# Tuning a nanobody against the bacterial UPF0434 protein COR54_18745

The starting design is a 114-residue nanobody (VHH) that lies across a largely hydrophobic face of the bacterial UPF0434 protein COR54_18745. Every structure and binding verdict here comes from computation rather than experiment.

Target sequence: MTIDAELLKILACPESKKPLAYFREEGFLFCPDSRLKYPVKDGVPVLIVEEAERLDEASASTLEKRARESGLL

Starting nanobody: QVQLQESGGGLVQAGGSLRLSCAASGSISDIPQAGWYRQAPGKQREFVAISLYEKDFFAGSVKGRFTISRDNAKNTVYLQMNSLEPEDTAVYYCNVYASGRNYWGQGTQVTVSA

In silico complex, binder last:
């Protein structure tokens, strides 16, 4: 039900081309640069921009801080 | 509803090639994301490849040997496997994400003999 570590190292945000932070328990991949959250369903990352949630600047900044503090970036 | 049918597996000697096909049928007009996963006996399913419209991602163990392609007219995704090694022996599963859902095939066996 989760993404393995090797896959995570390979993946990049389709929009920004930058690395993604994996919030495993919440089930999404986050790109701070694009402010997009990509769902992870049944261990499959859904890297489709149209399926992603775009966060406002404040929410994205908060989530980026969480990611850095948790070592996900 | 979408059904996936894998084909192209079989027995091949090390160094050989196989092309797997994944034909999607049913209520499908577009395949924005497709992928291949594999599972060897006694191991967890592992990622092999993900194909988006503009970018493909490959597991490090297959990069440079495997390629992914599509025939959109046939709603079919292919995995070209070259320079096969015994360690590539596994059941290969096709995955398609479409219309908000993941679909999986039943798998096709690839066996690579030394």

Numbering runs sequentially along each chain, not by an antibody scheme.

The nanobody covers the target's loop from K41 to I48. Its Y37, N95, N102 and W104 surround target V44, while Q33 hydrogen-bonds to the backbone of target P45 and L47. In CDR3, Y97 lies against target V46 and I48 and hydrogen-bonds to K41 and E51. Nanobody F47 and F57 cover a second patch, formed by target L7, I10 and L11.

Each mutant is built on, and compared with, the best design so far, which I call the template.

## Mutant 1

Changing Q to F at position 33 and I to V at position 50 is expected to lower affinity. In CDR1, F33 touches target V44 and P45 but cannot make glutamine's backbone hydrogen bonds. In CDR2, V50 meets target L7 instead of P45. Either edit could be responsible, and neither is kept.

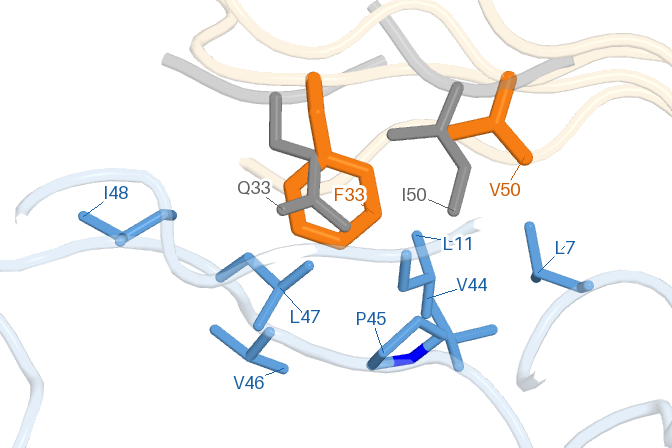
Q to F at position 33 and I to V at position 50 near target L7, V44, P45 and L47, with old side chains gray, new ones orange and target residues blue. These views use one predicted model apiece and draw its polar contacts as dashes; the description keeps to bonds found in a majority of the models.

## Mutant 2

Here's the takeaway for I to L at position 50: predicted binding holds steady. L50 gives up target P45 and only grazes L7 and L11. Meanwhile, nanobody F47 gains a backbone hydrogen bond to target D4, and Y53 meets target P14, which may compensate. The template keeps I50.

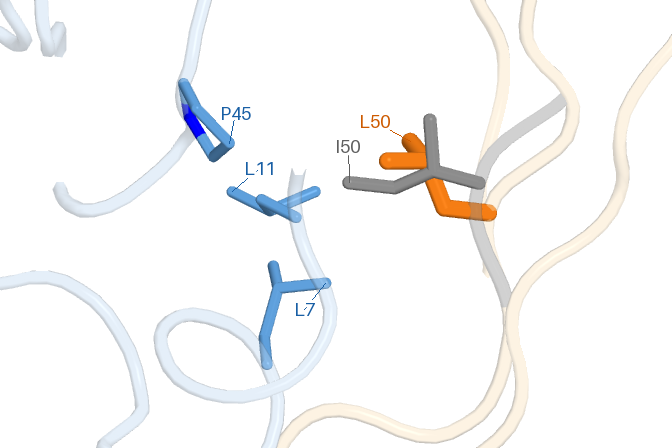
I to L at position 50, with target L7, L11 and P45.

## Mutant 3

With Q to I at position 33, the nanobody is predicted to engage the target about as tightly as the template does. I33 trades the backbone hydrogen bonds for hydrophobic contact with target V46, while staying against I48. Those bonds therefore look replaceable, but the exchange brings no advantage, so Q33 stays.

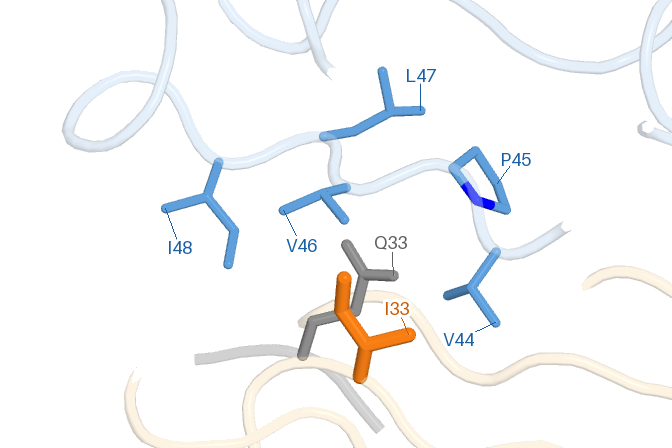
Q to I at position 33, beside target V44 through I48.

## Mutant 4

Pairing P to R at position 32 with G to S at position 100 is expected to make binding neither stronger nor weaker. R32 keeps proline's contact with target I48 and adds a salt bridge to E50. S100 hydrogen-bonds to target E51, replacing glycine's backbone bond to K41. Exposed polar bonds compete with water, which may limit their value. The template is unchanged.

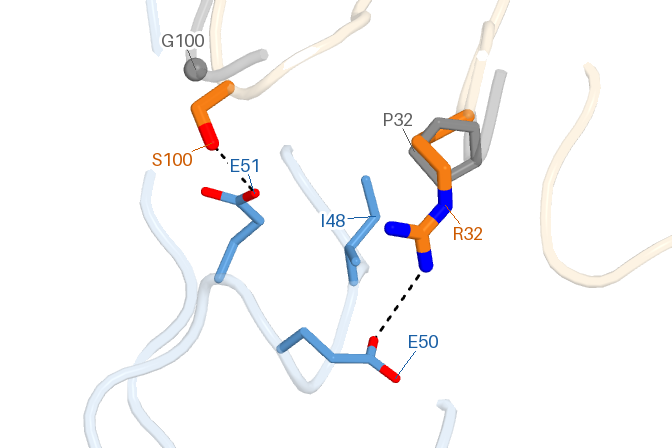
P to R at position 32 and G to S at position 100, with target I48, E50 and E51.

## Mutant 5

For K to V at position 55 plus N to L at position 102, the prediction is a gain of affinity. Neither residue at position 55 in CDR2 has a lasting target contact. In CDR3, L102 loses asparagine's hydrogen bond to the target K41 backbone but lies against K41 and V44, a plausible home for an aliphatic side chain. Framework R45 and F47 also gain hydrogen bonds to target D42 and D4, respectively. The edits cannot be credited separately, and both enter the template.

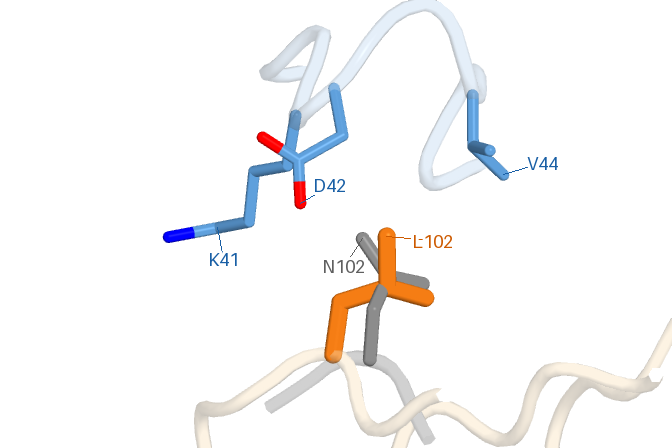
N to L at position 102, with target K41, D42 and V44.

## Mutant 6

Changing F to P at position 57 and G to L at position 100 is expected to reduce affinity. P57 loses the phenyl ring's hold on target I10 and L11, while L100 settles against target E51. Uncovering a hydrophobic patch is a likely cost, though leucine beside a carboxylate may contribute too. Both edits are dropped.

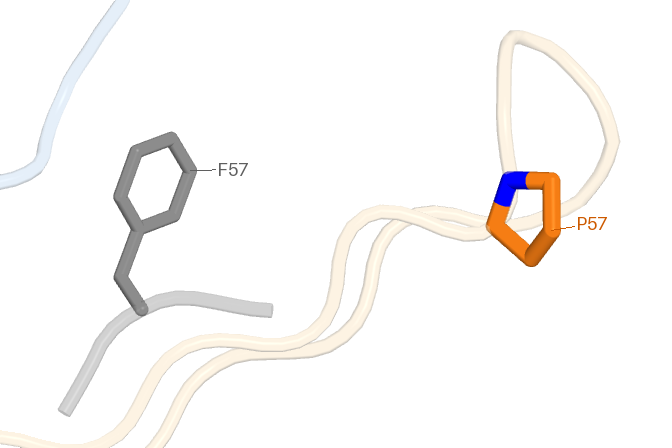
F to P at position 57, with the old binder laid onto the new pose and no target residue close enough to draw.

## Mutant 7

The takeaway for L to T at position 52 is that predicted binding improves. Both side chains touch target L47, so the change shows up around them: nanobody V55 now reaches target P14, and F57 reaches L47, though I50 leaves L7. The smaller threonine may let CDR2 settle closer. T52 joins the template.

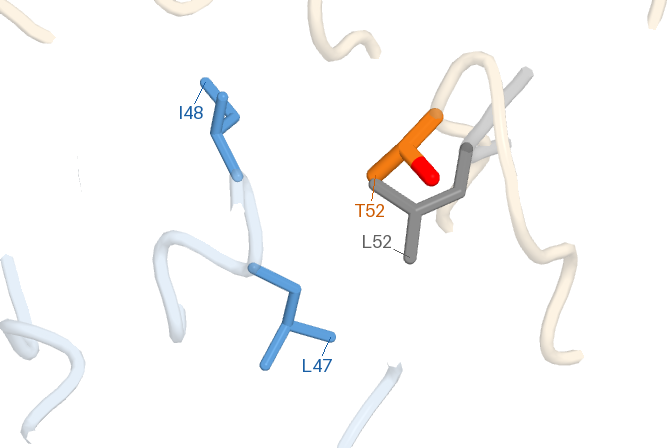
L to T at position 52, with target L47 and I48.

## Mutant 8

The nanobody bearing F to Y at position 57 and L to Y at position 102 is predicted to bind less tightly than the template. Y57 retains target I10, L11 and L47 and adds L7. Y102 leaves target D42, reaches V46 and hydrogen-bonds to the P45 backbone. Elsewhere, nanobody V55 loses target P14, and Y97 loses K41. The larger side chains may displace their neighbors. Neither is kept.

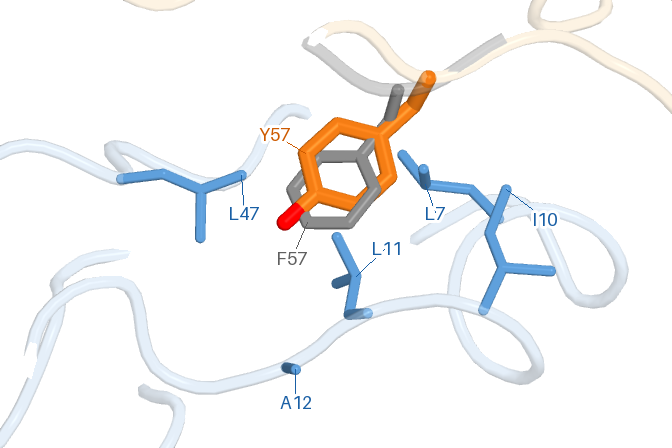
F to Y at position 57, with target L7, I10, L11, A12 and L47.

## Mutant 9

There is reason to expect that Q to L at position 33 with F to W at position 58 weakens binding. L33 swaps the backbone hydrogen bonds for contact with target V46, and nanobody T52 loses target L47. W58, like phenylalanine, just skims target I10. Since isoleucine makes a similar swap at position 33 without penalty, the lost bonds alone do not explain this result. The template stands.

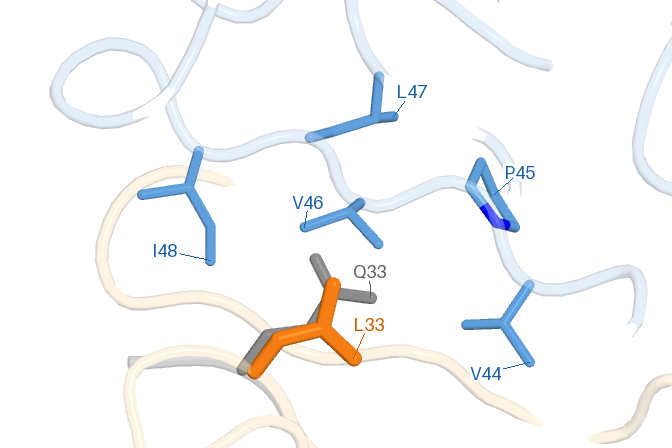
Q to L at position 33, beside target V44 through I48.

## Mutant 10

For G to S at position 100 alone, the prediction is no change in affinity. Glycine only brushes target K41 in this template, and serine adds a hydrogen bond to E51. As in mutant 4, that bond brings no apparent benefit, so G100 stays.

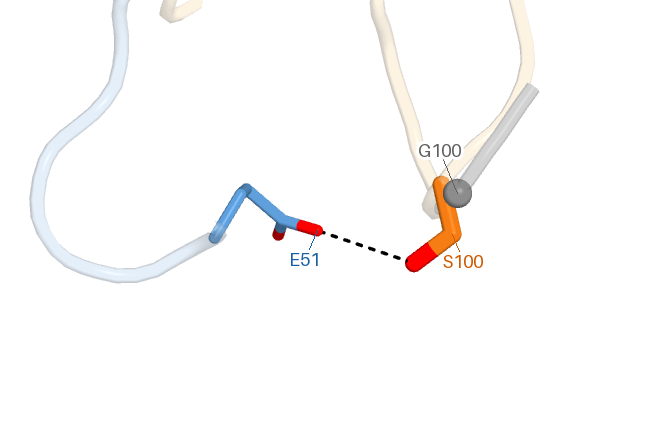
G to S at position 100, with target E51.

## Mutant 11

Changing only L to Y at position 102 is expected to lower affinity sharply. Y102 again reaches target V46 and the P45 backbone at the expense of D42. Nanobody R45 and W104 both lose their hydrogen bonds to target D42, and Y97 loses K41. The ring seems to disturb the fit around this loop, and it could account for mutant 8 as well. L102 stays.

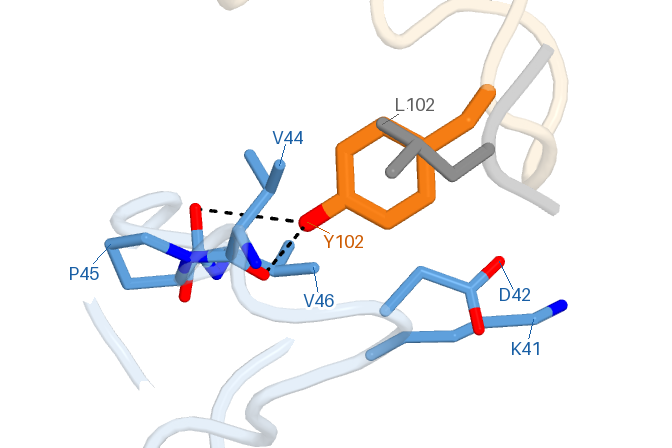
L to Y at position 102, with target K41, D42, V44, P45 and V46.

## Mutant 12

With F to Y at position 58, the takeaway is that modelled binding holds steady. Either ring makes only glancing contact with target I10, so the added hydroxyl appears to have little to do. The template keeps F58.

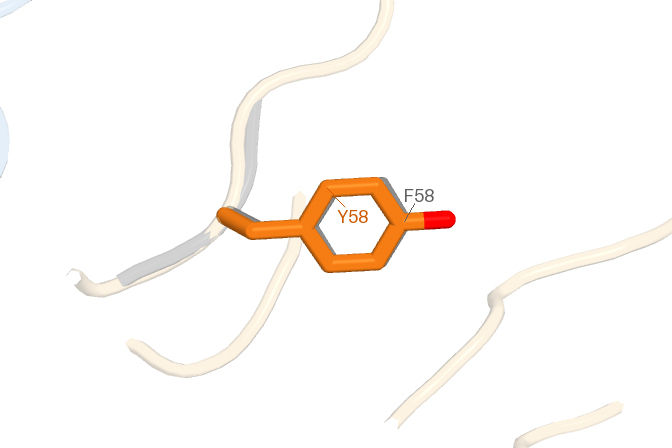
F to Y at position 58, with no target residue close enough to draw.

## Mutant 13

With I to A at position 50 and G to F at position 100, the nanobody is predicted to hold the target less tightly than the template does. A50 no longer reaches target P45, and F100 rests against target E51. Nanobody T52 and V55 also lose target L47 and P14, respectively. A cavity at position 50 or bulk at position 100 could be the cause. Neither edit is retained.

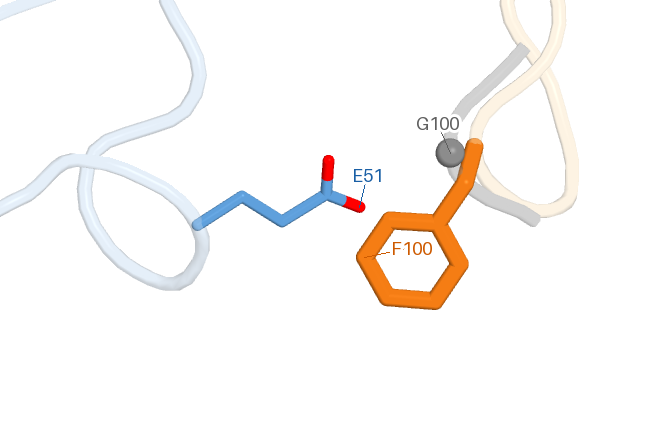
G to F at position 100, with target E51.

## Mutant 14

Combining F to I at position 57 with Y to F at position 97 is expected to make binding neither stronger nor weaker. I57 keeps target I10 but loses L11 and L47. F97 loses the hydrogen bond to target E51 while still lying against K41, V46 and I48. The contacts do not explain why these losses cost so little, though the ring at position 97 may matter more than its hydroxyl. The template is unchanged.

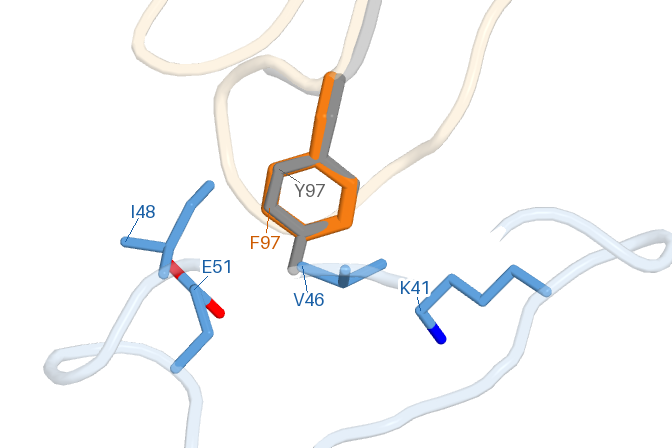
Y to F at position 97, with target K41, V46, I48 and E51.

## Mutant 15

For E to N at position 54, the prediction is unchanged affinity. In CDR2, E54 sits close to the like charge of target E50. Asparagine removes that pairing but makes only faint contact with V49 and E50. Relieving the repulsion is apparently not enough, and the edit is not kept.

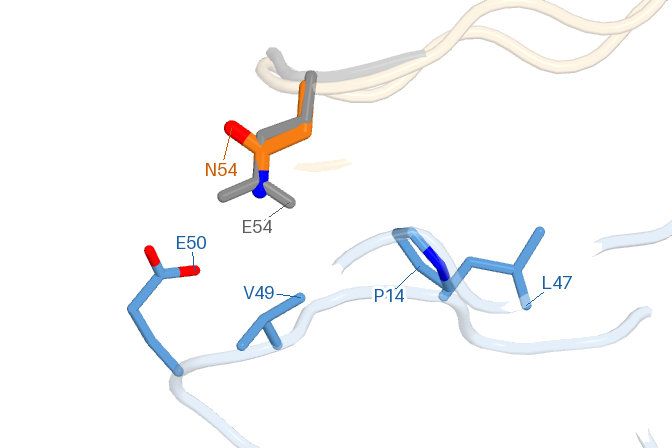
E to N at position 54, with target P14, L47, V49 and E50.

## Mutant 16

Changing F to N at position 58 and L to R at position 102 is expected to lower affinity. N58 remains marginal beside target I10. R102 keeps target V44 but loses K41 and D42, and the hydrogen bonds from nanobody R45 and W104 to D42 disappear. The resemblance to mutant 11 points toward position 102, although this pair does not isolate it. Both edits are dropped.

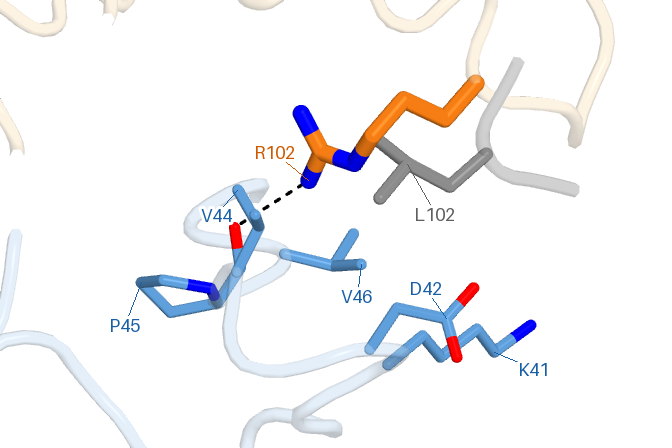
L to R at position 102, with target K41, D42, V44, P45 and V46.

## Mutant 17

The takeaway for P to L at position 32 plus E to R at position 54 is that predicted binding improves. L32 keeps proline's contact with target I48, which nanobody T52 now also touches. R54 turns the like-charge pairing with target E50 into a salt bridge and lies along P14 and V49. Attraction plus nonpolar contact could explain the contrast with asparagine, but L32 may share the credit. Both edits enter the template.

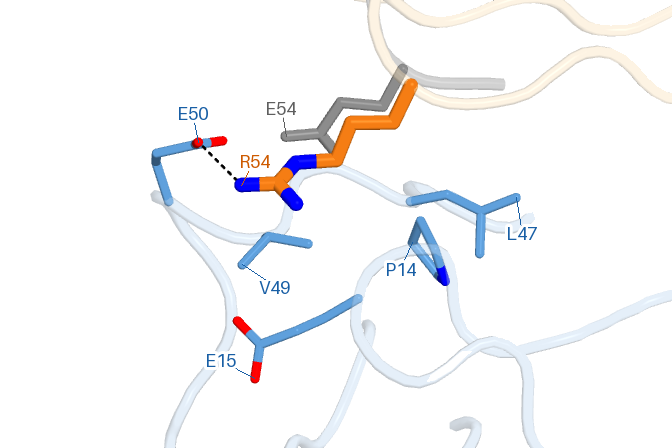
E to R at position 54, with target P14, E15, L47, V49 and E50.

## What this target wants from a binder

The best design is mutant 17, which carries L32, T52, R54, V55 and L102. Its modelled interface is confident, and its predicted binding is far better than that of the starting design.

Final nanobody: QVQLQESGGGLVQAGGSLRLSCAASGSISDILQAGWYRQAPGKQREFVAISTYRVDFFAGSVKGRFTISRDNAKNTVYLQMNSLEPEDTAVYYCNVYASGRLYWGQGTQVTVSA

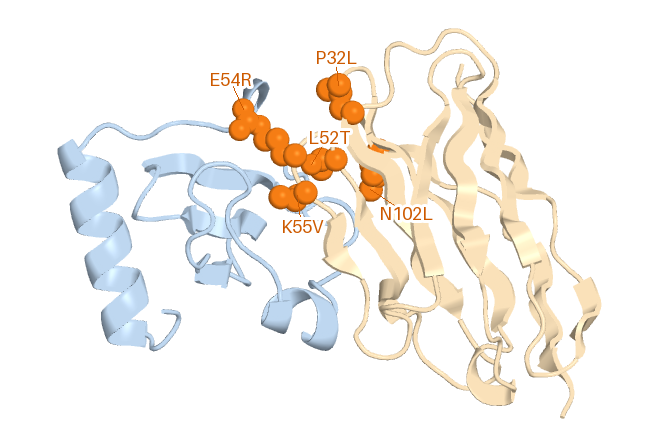
The final complex, with the target pale blue, the binder pale orange and side chains that differ from the start as orange spheres.

The predictions favor close hydrophobic cover of the target's K41 to I48 loop. Nanobody Y37, L102 and W104 enclose target V44, with R45 and W104 hydrogen-bonding to D42. An aromatic ring at position 97 covers target V46 and I48. Glutamine at position 33 pairs with the loop's backbone, although isoleucine does about as well.

Around CDR2, they favor isoleucine or leucine at position 50 and the compact threonine at position 52, the only improvement isolated to one edit. Nanobody F47 and F57 cover target L7, I10 and L11, and isoleucine at position 57 is tolerated alongside F97. Arginine at position 54, facing target E50, is favored together with L32, and V55 touches target P14.

The clearest thing to avoid is tyrosine at position 102, despite its added hydrogen bond. Arginine there, proline at position 57, smaller side chains at position 50, phenylalanine or leucine at positions 33 and 100, and tryptophan or asparagine at position 58 are also suspect, but each appears only in a paired mutant. Overall, the predictions favor side chains that fit while preserving their neighbors' contacts.